The target is an IrrE N-terminal-like domain-containing protein from Actinomycetes: MSQTDCGARTQRPWSTLLPAHPNTDVWPTNSLPPTVLGCTDGTSIWLTVEQTVAEARCTLVHELIHLERGHSTCQPPDVEADVAREAAQRLIPIDELADALTQARSELEAAELLWVDVDTLRTRLAFLDDVEYSRLGLAHDLAC

The starting design was a 65-residue minibinder: NKLKKKIKKLLKAFEKISKNENSDYREFWAEIFGRAVERLKQKIDSGDEEAKYLLKRLEKIAESF

Modelled complex:
Amino acid sequence: MSQTDCGARTQRPWSTLLPAHPNTDVWPTNSLPPTVLGCTDGTSIWLTVEQTVAEARCTLVHELIHLERGHSTCQPPDVEADVAREAAQRLIPIDELADALTQARSELEAAELLWVDVDTLRTRLAFLDDVEYSRLGLAHDLAC
Amino acid sequence: NKLKKKIKKLLKAFEKISKNENSDYREFWAEIFGRAVERLKQKIDSGDEEAKYLLKRLEKIAESF
């Protein structure tokens, strides 16, 4: 997605994840604890309606990856980090990351352009491989 | 009755969603809410008149999007 494509905040990883899990229920709710944006029990996902769209997009993909991997309970920190890595990769293709870093003057602006929360952007940057890092060479002064 | 409780919780969440006039917010939640309504239609016992009534209320609200 380039930022010159008005309305092109159309990365929707759930468009492939949800059809792969046709019996998964996703429930909007306003009943989660204040610090919880979403959760899953292995068959259903609950998403609070009290979050930004950027946050909700990230939360939905994160919970769907848990379901894809068969997780039904809390996972250890290293598993959570790997789920977060995959969610960030699905939400932020490398070419869109490159475009955002070229245009943005801060992490916050880059996250806004990509329509993700800042933690998801930071995760994407933390897990660049050598090929991706080389591709971002022109945006080096914005890399973490 | 777990189903009816779930429908009632969705009505409360949807009332919150419907108060937000931001088009991106409404578009995102309309998609998620529509899926939830379709899944409920698949789960409702045809003889449970209260659940059908509550579901019809959900559908009517969803049309306002």

The binder's first two helices lay against a site centered on target W27, P28 and V49. Target W14, V53 and A56 formed a neighboring hydrophobic patch, and R9, R12, D25 and E50 offered charges. All structures and binding effects described here were computed, and none was measured in a laboratory.

## Variant 1: A36I, R39H, K43D

On binder helix 2, A36 touched target W27, while R39 and K43 formed salt bridges with target D25. Replacing all three was predicted to be harmful. Binder I36 still met target W27 and H39 hydrogen-bonded to target D25, but both salt bridges vanished. Putting an acid near that aspartate probably contributed.

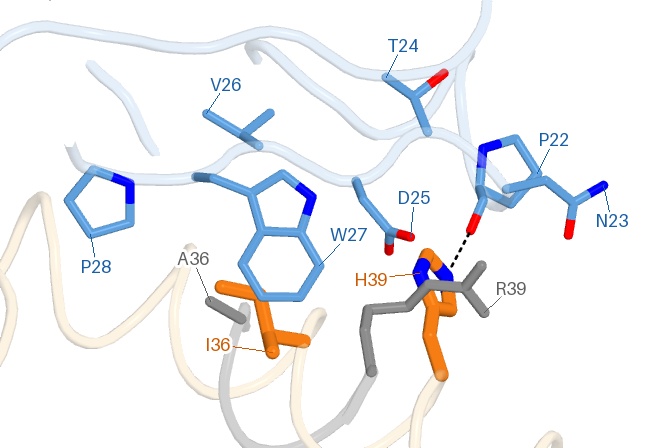
R39H and A36I near target N23, D25 and W27, with old side chains gray, new ones orange and target residues blue. Here and below, any dashes link polar atoms that lie close in one sampled model; a bond that most other predictions lack is treated as absent in the text.

## Variant 2: I17D, F28D, W29M

Binder I17 rested on target V49, F28 on the patch around target W14, and W29 on target P28 and L47 through V49. Computed binding went down sharply, and no reliable placement emerged. Burying two carboxylates against nonpolar surface would be costly, a likely explanation.

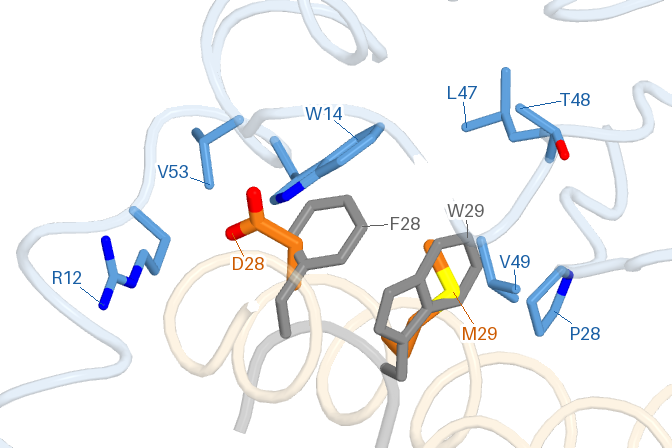
F28D and W29M with target W14, P28, V49 and V53.

## Variant 3: D24E, F28M, K43E

Binder D24 met target R9 and W115, F28 covered the hydrophobic patch, and K43 paired with target D25. The changes were predicted to be deleterious. Binder M28 kept most of the patch contacts, but E24 made no salt bridge, and E43 sat close to target D25, presumably repelling it.

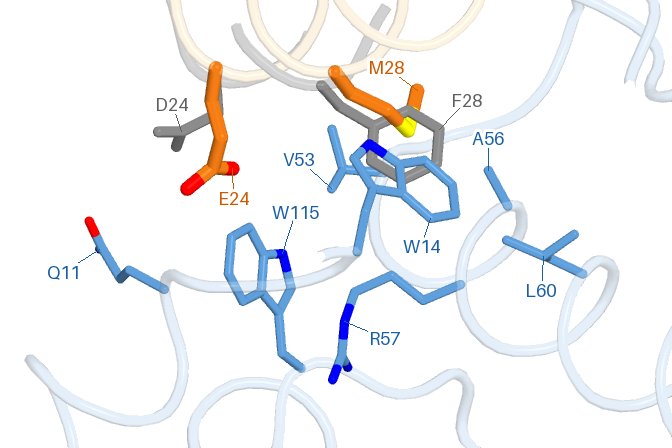
F28M and D24E with target W14, V53, A56 and W115.

## Variant 4: Y25H, L40K

Binder Y25 hydrogen-bonded to the backbone of target V49 and touched V53, while binder L40 lay against target W27. This pair was predicted to be very harmful, leaving the binder's position uncertain. Histidine may not reproduce tyrosine's reach, and lysine may be too polar to replace the leucine.

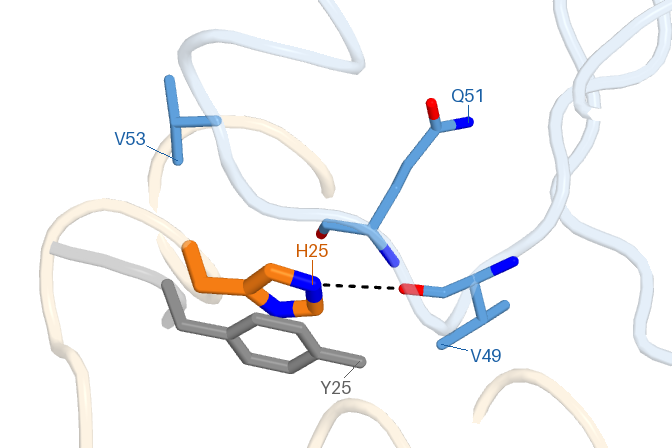
Y25H beside target V49, Q51 and V53.

## Variant 5: F28N, R39Y

Binder F28 contacted target W14, V53, A56 and R57, and binder R39 engaged target N23 and D25. Computed binding fell steeply. There was no dependable complex to inspect, but a small polar amide seems a poor substitute for a ring on a hydrophobic patch.

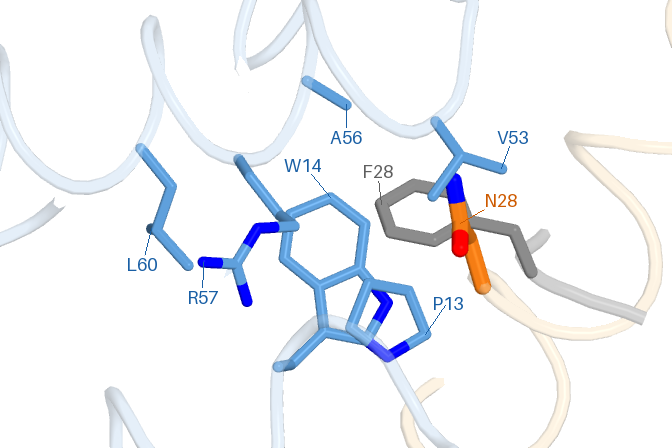
F28N among target W14, V53, A56 and R57.

## Variant 6: F33Y, R39Y

Binder F33 only grazed target P28, whereas R39 held target N23 and D25. Introducing two tyrosines was predicted to be strongly deleterious. Neither made a lasting contact, and binder R35 let go of target L18 and H21, suggesting that the disturbance spread along the helix.

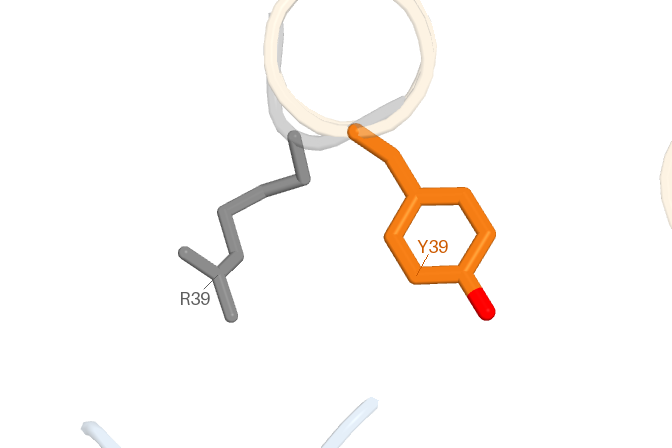
R39Y, with the old binder superimposed on the new pose.

## Variant 7: L10M, A13V, R39A

Binder L10 touched target W27 and P28, A13 touched target P28 and T29, and R39 paired with target D25. The combination was predicted to be neutral. Binder M10 kept its partners, V13 moved to target N30 and V49, and A39 met target W27. The arginine's salt bridge thus appeared dispensable here, perhaps offset by new packing.

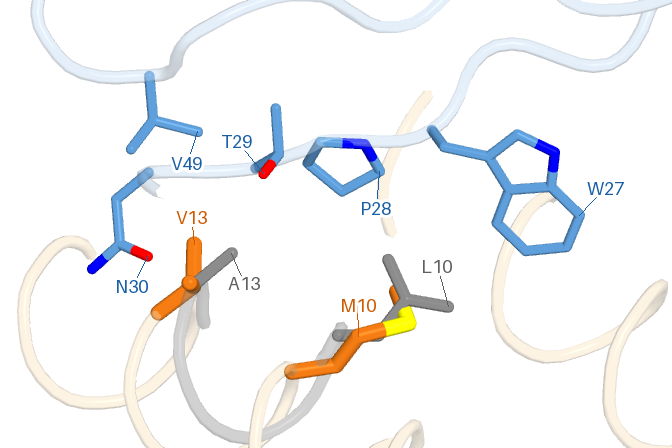
A13V and L10M with target W27, P28, N30 and V49.

## Variant 8: D24R, E31K, R39E

Binder D24, E31 and R39 formed salt bridges with target R9, R12 and D25, respectively. With all three charges reversed, computed binding went far down. No convincing arrangement remained, probably because each attraction had become a repulsion.

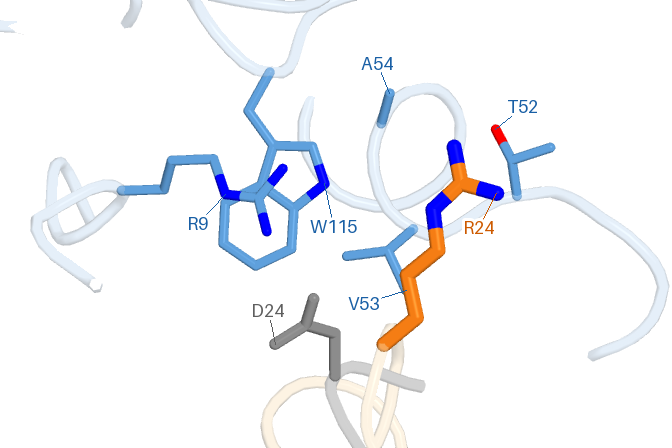
D24R near target R9 and W115, with the variant superimposed on the earlier design's pose.

## Variant 9: K6N, A13T

Binder K6 leaned on target W27, and A13 on target P28 and T29. These changes were predicted to be harmless, though they brought no gain. Binder N6 lost contact while T13 added target V49, so small effects may have canceled.

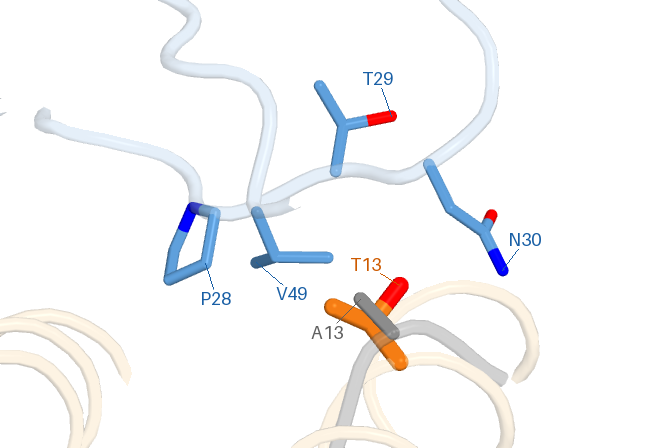
A13T beside target P28, T29 and V49.

## Variant 10: A13Y, K16N

Binder A13 sat against target P28 and T29, while K16 touched target V49 and paired with E50. Computed binding stayed about level. Neither new residue held the target, and binder K6 and L10 also disengaged. New packing from helix 2, including binder F33 against target P28 and V49, may have compensated.

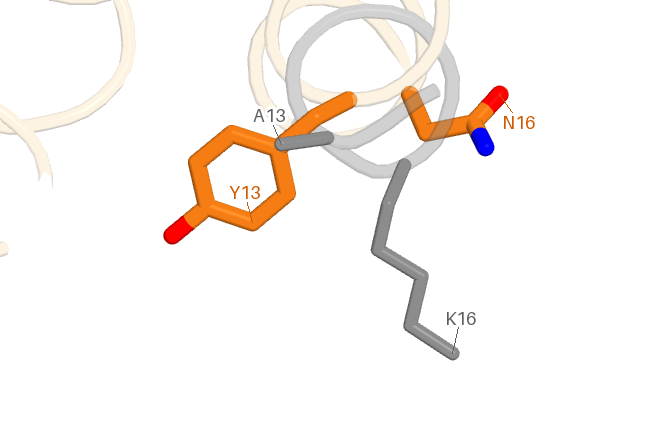
A13Y and K16N, with the old binder superimposed on the new pose.

## Variant 11: W29K, E31W, R35L

Binder W29 covered target P28 and L47 through V49, E31 paired with target R12, and R35 engaged target L18, H21 and T24. The net effect was predicted to be neutral. The binder shifted: K29 made no stable contact, W31 reached target W14, L47, A56 and L60, and L35 met target L18 and V26. The new tryptophan plausibly made up for the old one.

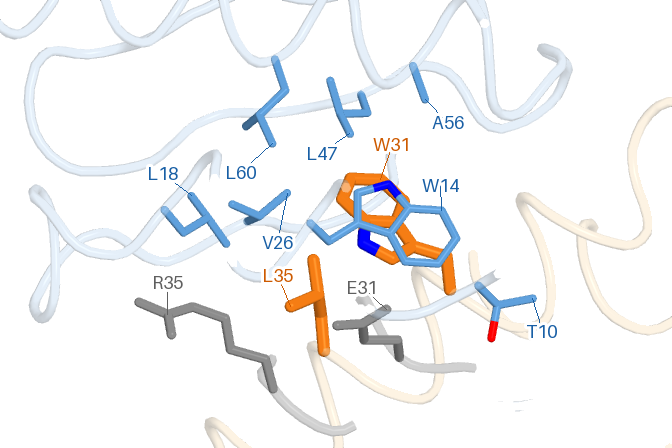
R35L and E31W with target W14, L18, V26, L47, A56 and L60.

## Variant 12: K6Y, W29Y, I32Y

Binder K6 touched target W27, W29 spanned target P28 and L47 through V49, and I32 met target V26 and P28. The three tyrosines were predicted to be highly deleterious. The binder could not be placed reliably, so crowding at position 32 is only a possible cause.

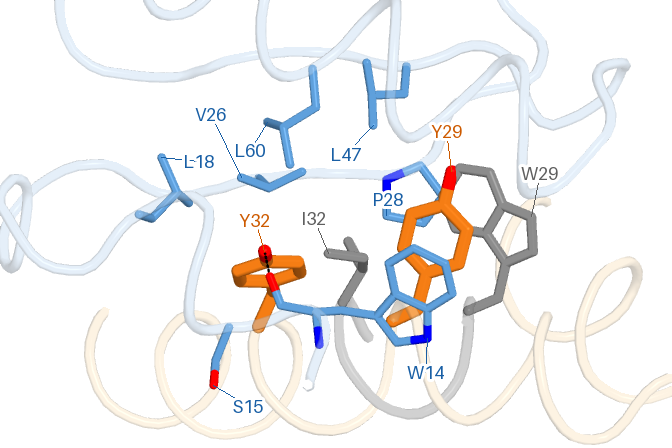
I32Y and W29Y with target W14, V26, P28 and L47.

## Variant 13: A36M, R39L, K43N

Binder A36 faced target W27, and R39 and K43 both paired with target D25. Computed binding dropped a long way. Binder M36 spread over target D25 through W27, but L39 only brushed the aspartate and N43 made no lasting contact. As in variant 1, removing both positive charges, enlarging position 36, or both could be responsible.

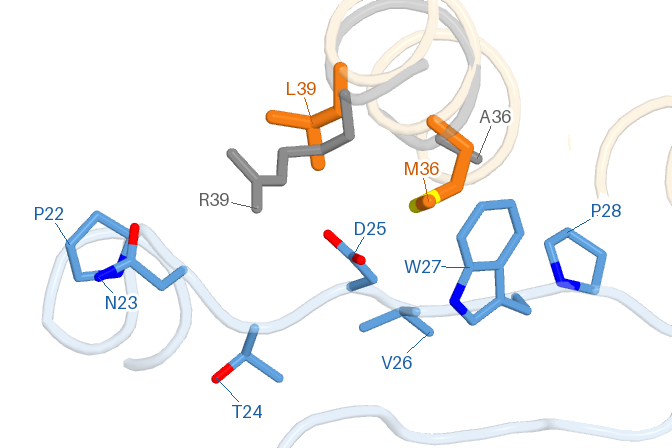
A36M and R39L near target D25, V26 and W27.

## Variant 14: K9I, V37I

Neither binder K9 nor V37 had a consistent partner on the target. Changing both to isoleucine was predicted to be helpful. Binder I9 settled against target T29 and W46, and K6 also reached that tryptophan, while I37 made no steady contact. The added packing probably outweighed lost salt bridges to target E50 and R9, although neither change was tested alone. This variant replaced the start as the working design.

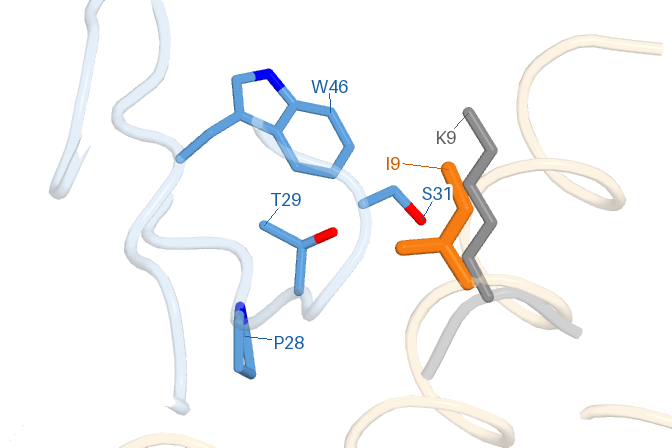
K9I beside target T29 and W46.

## Variant 15: L10N, A13L, E31T

In the working design, L10 touched target W27 and P28, A13 touched target T29 and V49, and E31 skimmed target W14 and S15. Computed binding went down. All three new residues made contacts, but binder I9 lost target T29 and W46. Helix 1 seemed to have resettled less favorably around target W27.

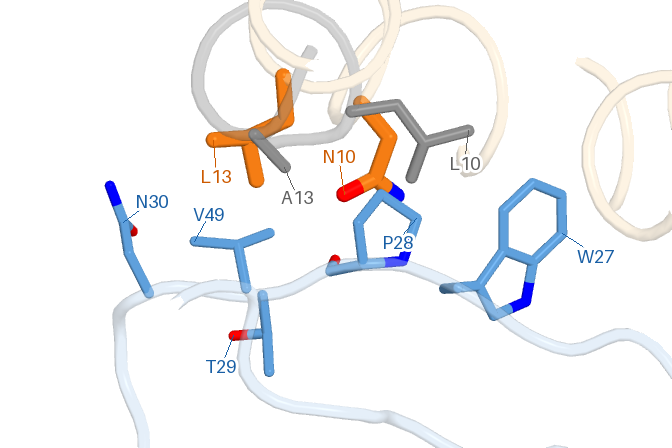
A13L and L10N with target W27, P28 and T29.

## Variant 16: I9T, Y25W, E27R

Binder I9 lay on target T29 and W46, Y25 bonded to the backbone of target V49, and E27 paired with target R12. The set was predicted to be very harmful. All those interactions disappeared, and apparently neither W25 packing around target V53 nor R27 bonding to the backbone of target R9 could replace them.

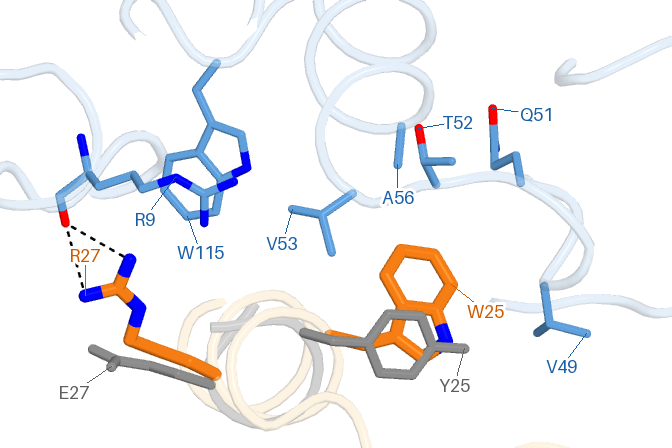
Y25W and E27R with target R9, V49, T52 and V53.

## Variant 17: K6I, K16V, E27D

Binder K6 contacted target W27 and W46, K16 met target V49 and E50, and E27 paired with target R12. These changes were predicted to be beneficial. Binder I6 kept both tryptophans, V16 touched target N30 and V49, and D27 preserved the salt bridge. Branched nonpolar side chains may suit these surfaces better than flexible lysines, though the individual effects are unknown. All three joined the working design.

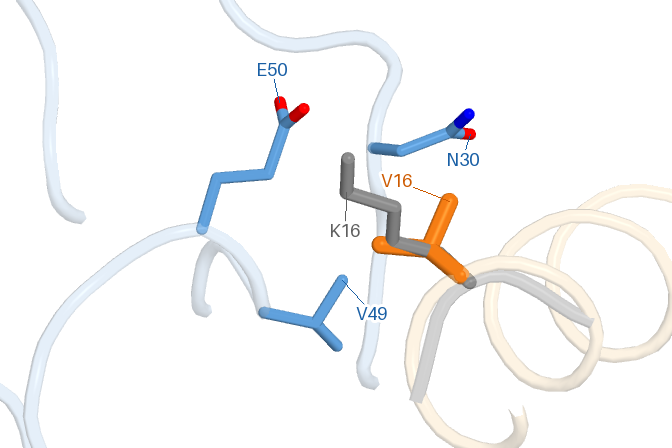
K16V beside target N30, V49 and E50.

## Variant 18: S18L, E21P, I61L

Binder S18 in helix 1, E21 in a loop and I61 in helix 3 had no regular target contacts. Computed binding was essentially unchanged. The replacements also stayed off the interface, which likely explains the result, and they were not kept.

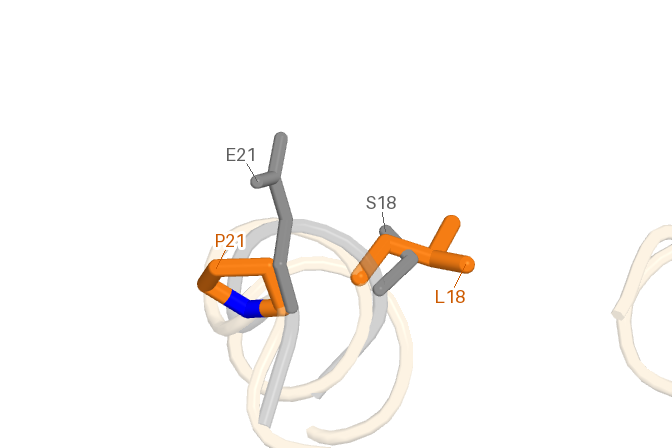
S18L and E21P on the binder.

## Variant 19: A13K, L40W

Binder A13 nestled against target P28 and T29, and L40 against target W27. Enlarging both was predicted to be strongly deleterious. Binder K13 reached target N30 and V49 and W40 retained its partner, but I6 lost both target tryptophans and I9 lost target T29. The extra bulk may have displaced helix 1.

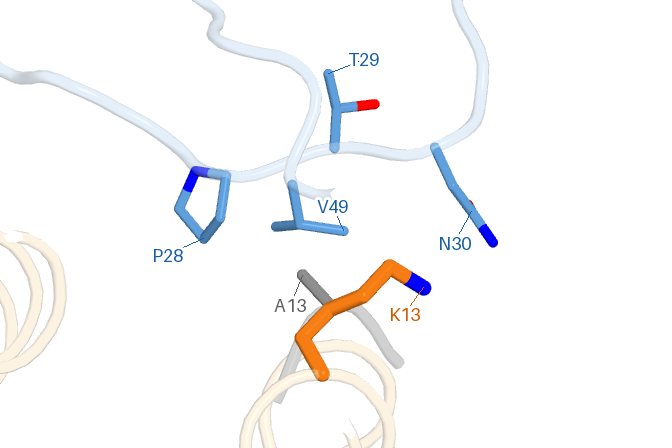
A13K near target P28, T29, N30 and V49.

## The resulting design

The best design was variant 17, carrying K6I, K9I, K16V, E27D and V37I: NKLKKIIKILLKAFEVISKNENSDYRDFWAEIFGRAIERLKQKIDSGDEEAKYLLKRLEKIAESF

Its computed binding was far better than that of the start, and its interface was predicted with confidence.

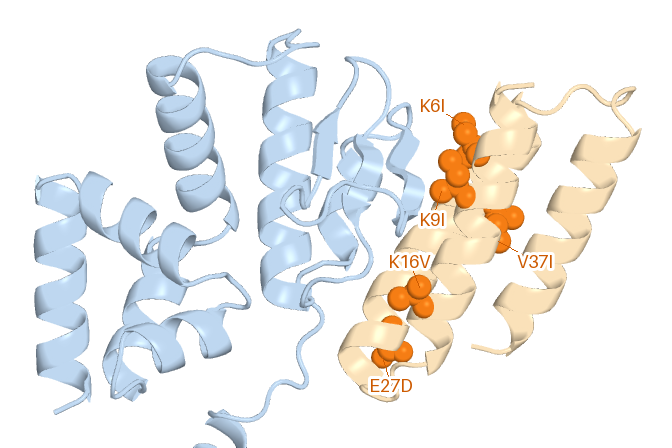
The final complex, with the target pale blue, the binder pale orange and side chains that differ from the start as orange spheres.

Because changes always came in groups, preferences at single positions are inferences. On binder helix 1, the predictions favor aliphatic residues at 6, 9, 10 and 16, facing target W27 through N30, W46 and V49. Position 13 was alanine in the best design. Valine, threonine and tyrosine were tolerated there, whereas leucine and lysine appeared in variants predicted to be harmful.

On binder helix 2, the predictions favor Y25 for its backbone hydrogen bond, F28 on the hydrophobic patch, and W29, I32, a small A36 and L40 around target W27 and P28. Binder W29 was replaced without cost only in a shifted complex with a tryptophan at 31. Around this core, the favored charges are acids at binder 24, 27 and 31 near target R9 and R12, and bases at 39 and especially 43 facing target D25. The predictions argue against polar residues at 28, added bulk at 32, 36 or 40, and like charges opposite the target's arginines or D25.